Nanobody mutations against a bacterial archease domain-containing protein

Target, a bacterial archease domain-containing protein: MDKDNIDYKIIDHTADIGLEVYGKSKEELFLNAARGMFFLITDTQLIPARNKNRKYYTVNSNASNIEDLLVAWLSELLFIHATEFVIFDDYEIHSLTEQMIKSRAGAIKIKGSPYQVVREIKAITYHNLRIFQDRTGRWQANIVFDI

Starting nanobody (numbered sequentially along the chain): QVQLVESGGGPVEAGGSLRLSCAASGRTFSIRLMAWFRQAPGKEREFLSVLKVSSGYASIADSVKGRFTMSRDPAKITVYLQMNGLKPEDTAVYYCAAKRSFALPGVFKPSGYDDWGQGTQVTVSS

Co-folded model of the target and the binder:
């Protein structure tokens, strides 16, 4: 029966990319998520050897739970990157709860830097996003990005 | 469907100031970004500023940085463009636009936006 069968099949032509992120604490997990996201953007291990040109941004977010909070925080970093033409490579988390993050993040201008944007991230997705402790006691998140 | 209505345009003398407003109505919960563009006679639409609705963070185009600022009502359904030090070159129709997706490519282009207001005329006399 055509109605009982799928009338159409979605073929995934959109490339998604993901990270498995770890941390000994939720703070470290968040830091490593940001580092991983900018590694995906630049395909470069970011080394903060050129701190003289770094501009710092206040990056605060609120959400109803820790998973939504990670998305909100990464989305703010991504928005500033995309609109100010900067790459973040330095992070300070000042406060982190299940619903709130207060942080300061340092970035350098892409133009005139050793970094190049090799991948555009369109958005952070909520697809199967969970933050949990694994059996070793480490915090983990699996994050899927839309590219 | 989202409806956007700009207001606050009009004639102004060079060096003067105007504050434009854009009120959003309809399915406003879907709006992720709001932006201001302008179109001078015979020119393409020019990006001026974009604001992330959830955080209130605004980015201003370099060409008007220092003179223009973008902000929002705390209720996040109305945005403003404060324009100071106006010049005859700022004469244009000013448009409000809304983007409903999380995708960031095209935020500087008119084609990246889903909903548009009808525009408000700003005329700066010398």
């Amino acid at each position: 029966m055509d109605k009982d069968n799928i009338d159409y099949k979605i073929i995934d032509h959109t490339a998604d990319i993901g990270l498995e992120v770890y941390g000994k604490s939720k703070e470290e997990l968040f830091l490593n998520a940001a580092r991983g996201m900018f590694f995906l953007i630049t395909d470069t291990q970011l080394i903060p050897a050129r701190n003289k040109n770094r501009k710092y941004y206040t990056v605060n977010s609120n959400a109803s739970n820790i998973e939504d909070l990670l998305v909100a925080w990464l989305s703010e970093l991504l928005f500033i990157h995309a609109t100010e033409f900067v790459i973040f490579d330095d992070y300070e988390i000042h406060s982190l709860t299940e619903q709130m993050i207060k942080s300061r993040a340092g970035a350098i201008k892409i133009k005139g830097s050793p970094y190049q944007v090799v991948r555009e991230i369109k958005a952070i997705t909520y697809h199967n996003l969970r933050i949990f402790q694994d059996r070793t006691g480490r915090w983990q998140a699996n994050i899927v990005f839309d590219i | 469907q989202v409806q956007l209505v700009e207001s606050g345009g009009g004639p102004v003398e060079a060096g003067g100031s105007l504050r434009l407003s854009c009120a959003a109505s309809g399915r406003t919960f879907s709006i992720r970004l709001m932006a201001w563009f302008r179109q001078a006679p015979g020119k393409e639409r020019e990006f001026l500023s974009v604001l992330k609705v959830s955080s209130g963070y605004a980015s201003i185009a370099d060409s008007v940085k220092g003179r223009f600022t973008m902000s929002r009502d705390p209720a996040k359904i109305t945005v403003y463009l404060q324009m100071n030090g106006l010049k005859p070159e700022d004469t244009a129709v000013y448009y409000c636009a809304a983007k409903r997706s999380f995708a960031l490519p095209g935020v500087f282009k008119p084609s990246g936006y889903d909903d548009w207001g009808q525009g408000t005329q700003v005329t700066v006399s010398s």

Nothing here has been assayed, so every structure and every effect on binding is a model's prediction.

1. Following V50R+L51F, the complex shows severely impaired binding in the model. In the binder's CDR2, V50 rests against target F79, a helix residue that binder L51 only grazes. The candidate has no reliable pose, so its contacts are unknown. Pushing a long, charged arginine into a hydrophobic contact is a plausible cause, though the bulkier F51 may contribute. The starting sequence remains the working design.

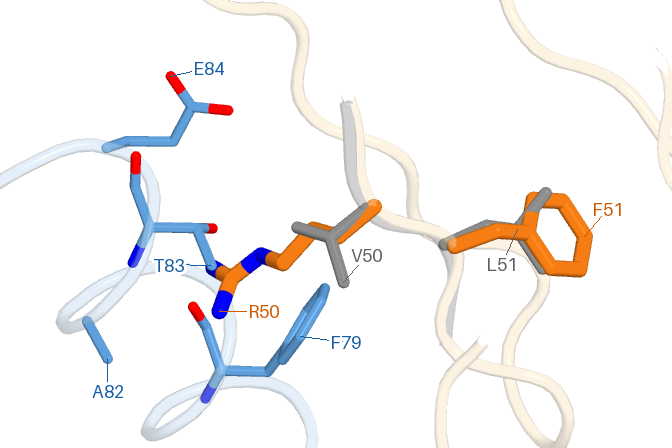
V50R+L51F laid onto the earlier pose near target F79, A82, T83 and E84, with old side chains gray, new ones orange and target residues blue. These views use one predicted model apiece and draw its polar contacts as dashes; the text counts only contacts that most of the models share.

2. Owing to S59G+L104F, the complex is predicted to weaken sharply. Binder S59 in CDR2 hydrogen-bonds to target E84 and the T83 backbone, while binder L104 in CDR3 nestles against target L78, F79 and A82 and makes a backbone hydrogen bond with K122. Glycine removes the hydroxyl, and phenylalanine may be too large for the leucine's space. The model cannot place this candidate with confidence, so both explanations are guesses.

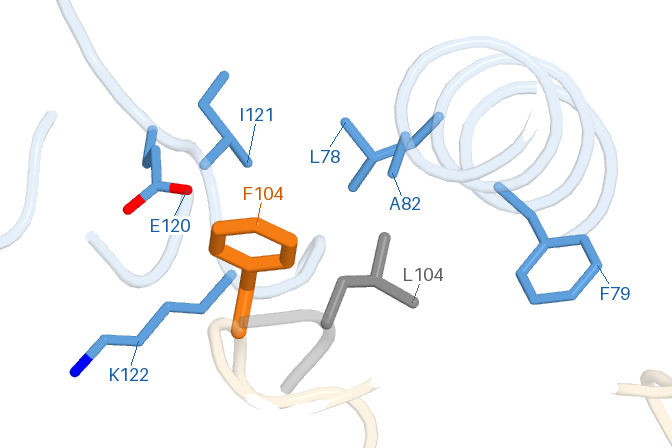
L104F laid onto the earlier pose, with target L78, F79, A82 and K122.

3. The predicted effect of A103Y+P105Y on binding is essentially null. In CDR3, A103 only brushes target K122, whereas Y103 lies against target K122, A123 and D146. Binder Y105 meets K122 much as the proline does. The loop appears to have room for large rings here, but the extra contact brings no clear gain and neither mutation is kept.

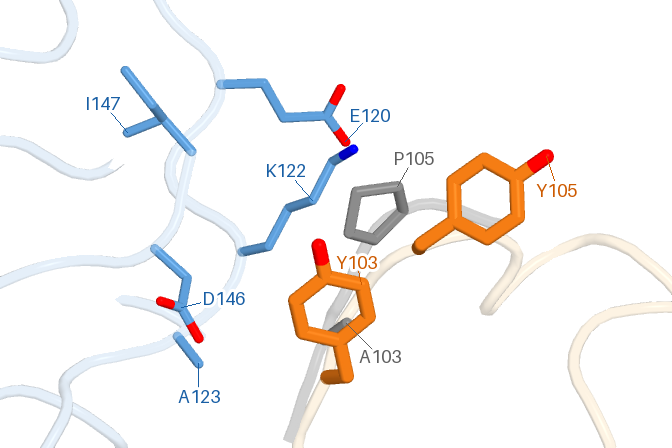
A103Y+P105Y beside target E120, K122, A123 and D146.

4. S55F+Y57D probably impairs binding badly, according to the model. In CDR2, S55 hydrogen-bonds to target E76, and Y57 covers target F79, I80 and E84, also hydrogen-bonding to the last. No dependable pose emerges for the candidate. Phenylalanine cannot replace the serine's hydrogen bond, and aspartate trades a broad ring for a negative charge near two target glutamates, so either could be responsible.

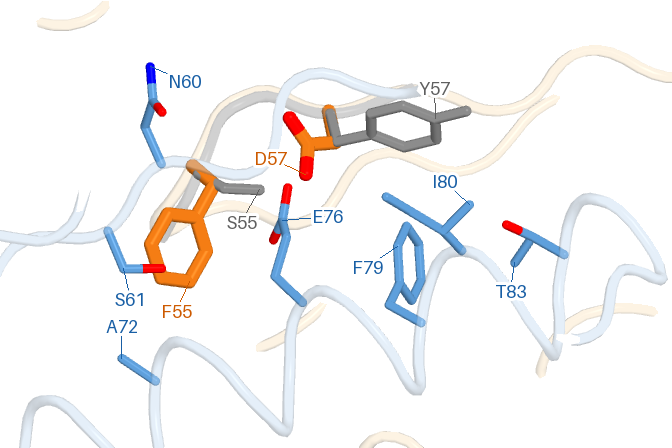
S55F+Y57D laid onto the earlier pose, with target E76, F79, I80 and T83.

5. Following S55K+V107Q, computed binding is greatly impaired. Binder S55 again gives up its hydroxyl, while V107 in CDR3 has only a glancing contact with target T83. Lysine might seem a natural partner for target E76, but it may be too long for a spot that serine fits. With the pose uncertain, the longer, polar Q107 cannot be ruled out as the cause.

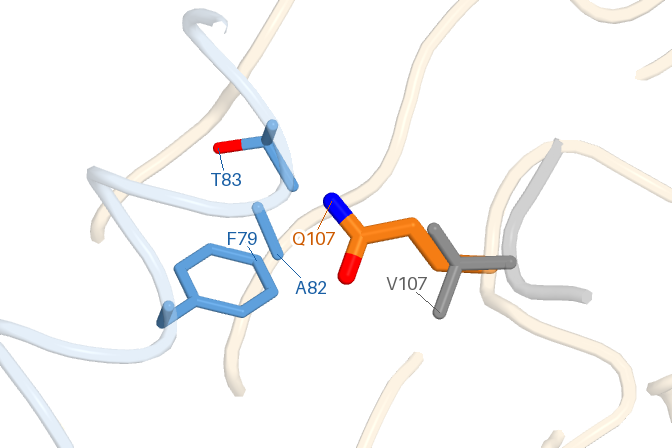
V107Q laid onto the earlier pose near target F79, A82 and T83.

6. Owing to L33R+S55E, the modelled complex weakens drastically. L33 in CDR1 is another hydrophobic partner of target F79, and arginine puts a charge there. Glutamate at binder position 55 would be expected to repel target E76. The model again finds no convincing pose. Aromatic, positive and negative replacements for S55 have now all fared badly, which suggests a need for something small and polar, although each came with a second mutation.

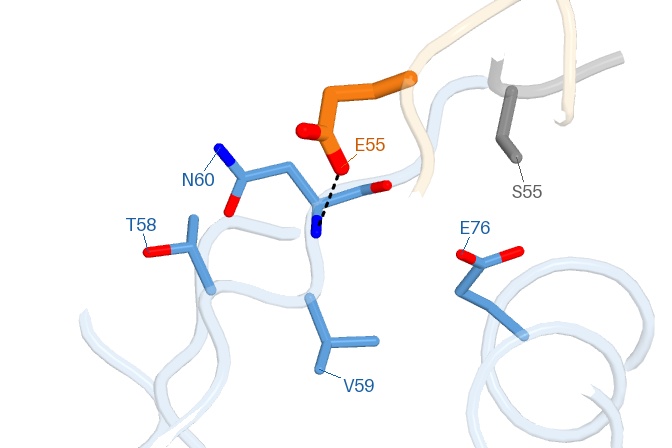
S55E with target T58, V59, N60 and E76.

7. The predicted effect of V50I+K52N on binding is favorable. In CDR2, I50 keeps the contact with target F79 and extends to T83. Binder N52 replaces the lysine's salt bridge to target E76 with a hydrogen bond and still touches F79, while binder Y57 picks up a contact with the target's own Y57. A short, neutral amide may fit between E76 and F79 more comfortably than lysine, though the two mutations share the credit. This candidate becomes the working design.

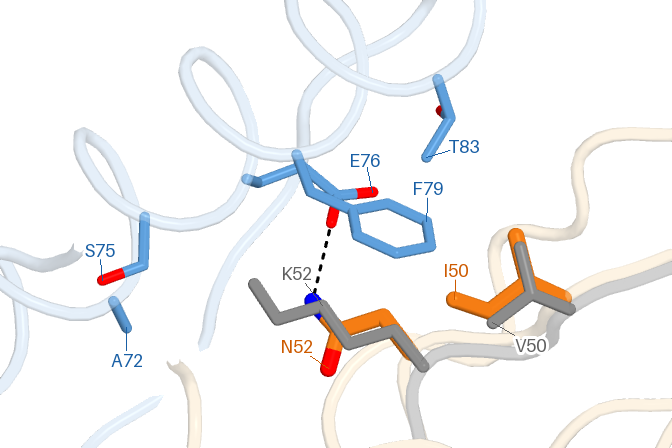
V50I+K52N with target S75, E76, F79 and T83.

8. Y57R+L104A probably improves binding, going by the model. Binder R57 keeps the contacts with target F79 and I80, gives up those with target Y57 and E84, and gains a salt bridge to E76 and a hydrogen bond to the T58 backbone. Arginine suits this spot chemically, with a hydrocarbon stem for the helix and a charged tip for the acid. In CDR3, the smaller A104 retains only target A82. Binder F102 now reaches target L78 and takes over the backbone hydrogen bond with K122, which binder S101 also contacts, so trimming the leucine may let the loop reseat. The gain comes despite binder S59 losing both hydrogen bonds and I50 losing target T83. Both mutations enter the working design.

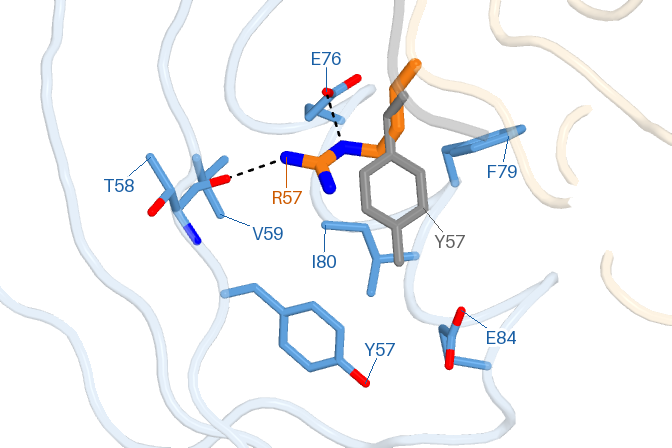
Y57R among target T58, E76, F79, I80 and E84.

9. Following S101L+F102R, the complex shows much poorer predicted binding. Binder F102 lies across target S75, L78 and F79 and holds the backbone hydrogen bond with K122. R102 loses all of this and merely skims target K122 and D146. Binder L101 and A103 also lose their hold on K122. The likeliest reading is that a charged side chain cannot anchor CDR3 in this largely hydrophobic patch, although L101 may add to the damage.

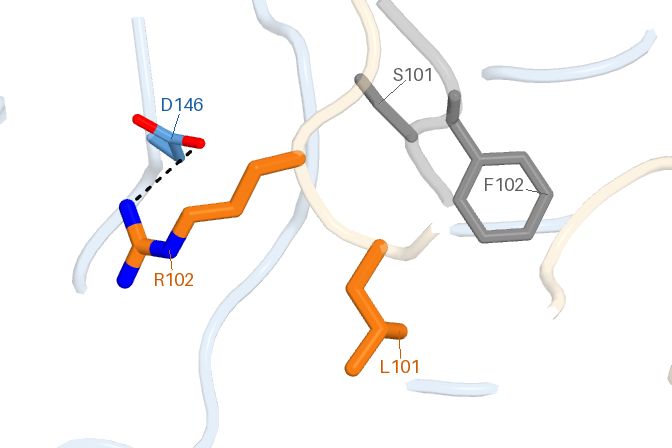
S101L+F102R, with the old binder laid onto the new pose, near target D146.

10. Owing to R32Q+L33Y, the complex is expected to weaken substantially. In CDR1, Q32 loses the arginine's faint contact with target A123. Binder Y33 still meets target F79, but binder N52 no longer does. In CDR3, S101 leaves target K122, and the backbone hydrogen bond moves from F102 back to A104. The larger tyrosine may be crowding its neighbors around F79, and the working design stays as it is.

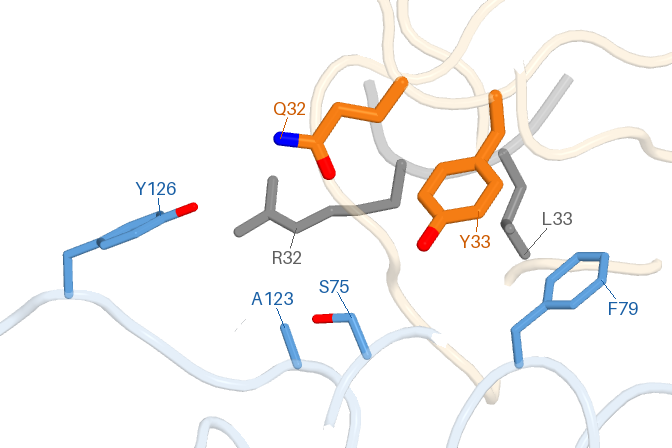
R32Q+L33Y with target S75, F79, A123 and Y126.

11. For R32L+I50V, the computed effect on binding is favorable. Binder L32 only lightly touches target K122 and A123, and V50, the original residue, contacts target F79 just as isoleucine does. These small differences do not explain the gain, though removing a positive charge near K122 could help. The result does suggest that isoleucine is dispensable at position 50. This candidate is the new working design.

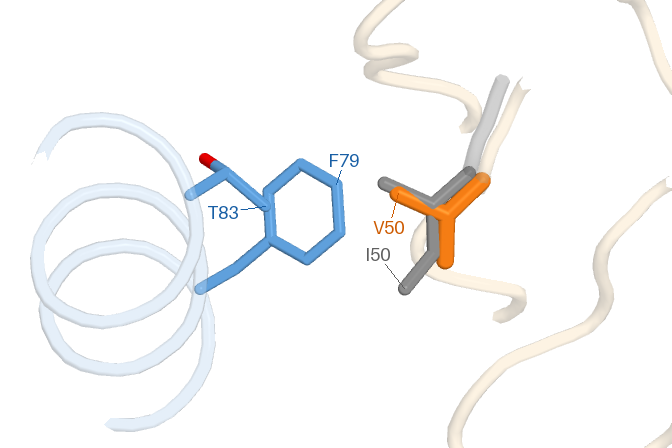
I50V beside target F79 and T83.

12. N52T+F108L probably impairs binding severely, the model indicates. Binder T52 stays against target F79 but loses the hydrogen bond to E76, perhaps because threonine has less reach. In CDR3, F108 spans target T83 and F85, whereas L108 touches only F85. Binder V107 picks up T83, apparently without making up the difference. A polar contact and an aromatic one are lost together, so their costs cannot be separated.

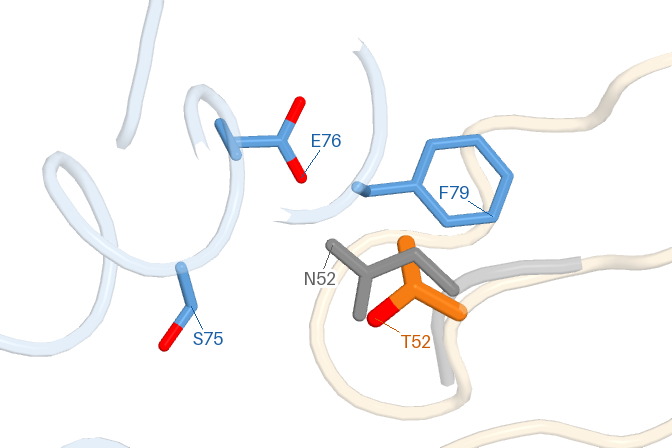
N52T with target S75, E76 and F79.

13. Following L33P+G106R, modelled binding is heavily impaired. P33 in CDR1 loses target F79, and R106 in CDR3, replacing a glycine with no stable contact, only grazes target E120. The whole pose shifts. Binder I31 and P105 find target A72 and E120, respectively, but S101 and the F102 backbone let go of K122, and A103 leaves E120. Adding a proline and removing a glycine both restrict the backbone, so either could distort its loop.

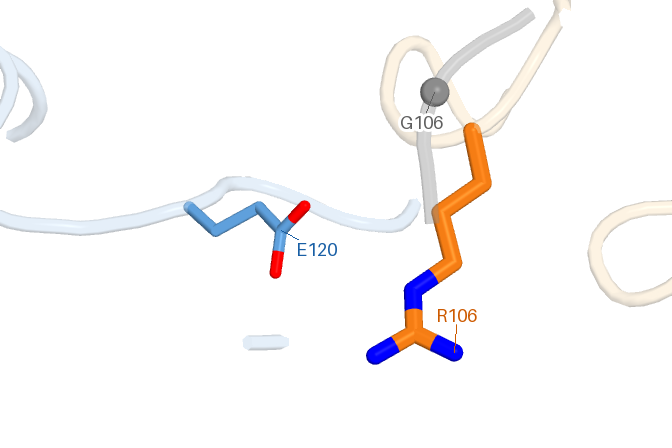
G106R near target E120.

14. Owing to R57W+F102I, the predicted complex weakens greatly. Binder W57 covers target E76, F79, I80 and E84 but makes neither the E76 salt bridge nor the hydrogen bond to the T58 backbone. Binder I102 keeps target S75, L78, F79 and the K122 backbone hydrogen bond, losing only its packing against K122. The contact with target A82 passes from binder V107 to A104. Losing the arginine's polar bonds is the more visible cost, but isoleucine may also fill its site less well than a flat ring.

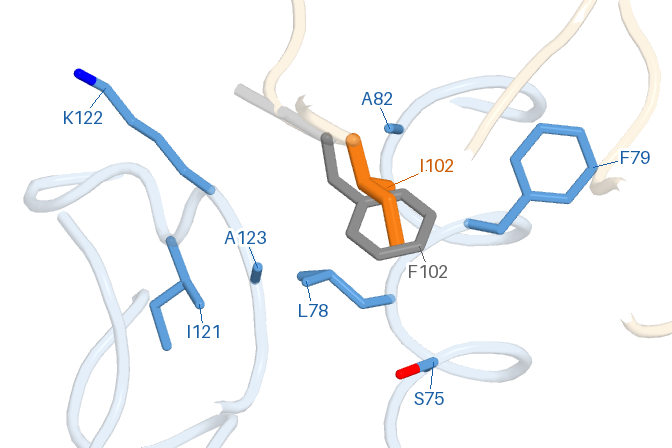
F102I against target S75, L78, F79 and K122.

15. The predicted effect of L51I+R57A on binding is unfavorable. Binder I51 brushes target F79 just as leucine does, while A57 keeps only F79 and loses target T58, E76 and I80. That points to the missing arginine as the main cause. The drop is smaller than with R57W+F102I, hinting that the tryptophan's bulk or F102I carries a further cost. Neither mutation is kept.

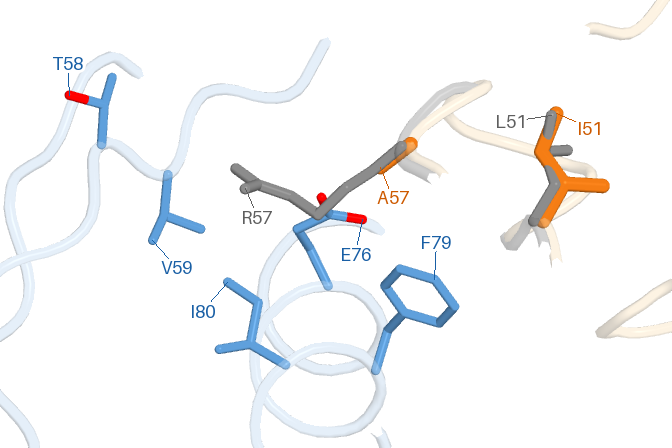
L51I+R57A with target T58, E76, F79 and I80.

The best design overall is candidate 11, which carries R32L+K52N+Y57R+L104A relative to the start. It is predicted to bind far better than the starting nanobody, with a confidently modelled interface.

Final sequence: QVQLVESGGGPVEAGGSLRLSCAASGRTFSILLMAWFRQAPGKEREFLSVLNVSSGRASIADSVKGRFTMSRDPAKITVYLQMNGLKPEDTAVYYCAAKRSFAAPGVFKPSGYDDWGQGTQVTVSS

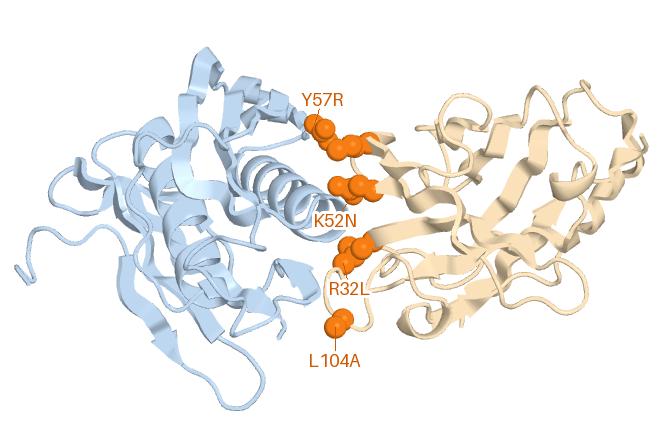
The whole final complex, with the target pale blue, the binder pale orange and the side chains that differ from the start as orange spheres.

The predictions favor a binder that surrounds target F79 with modest hydrophobic side chains, namely leucine at binder position 33 and valine or isoleucine at 50. Next to F79, target E76 is best served by hydrogen bonds from binder N52 and S55 and a salt bridge from R57, which also reaches target I80 and the T58 backbone. In CDR3, the model prefers phenylalanine at 102, lying on target S75, L78 and F79 with its backbone bonded to K122, together with a small residue at 104. Binder F108 covers target T83 and F85 at the end of the helix.

The predictions argue against arginine at binder positions 33, 50 and 102, tyrosine or proline at 33, large or charged residues at 55, and acidic ones near target E76. They also disfavor giving up the polar bonds of N52 and R57, while extra bulk at 103 and 105 offers no clear benefit. Every candidate changes two residues at once, so each single-position preference is an inference.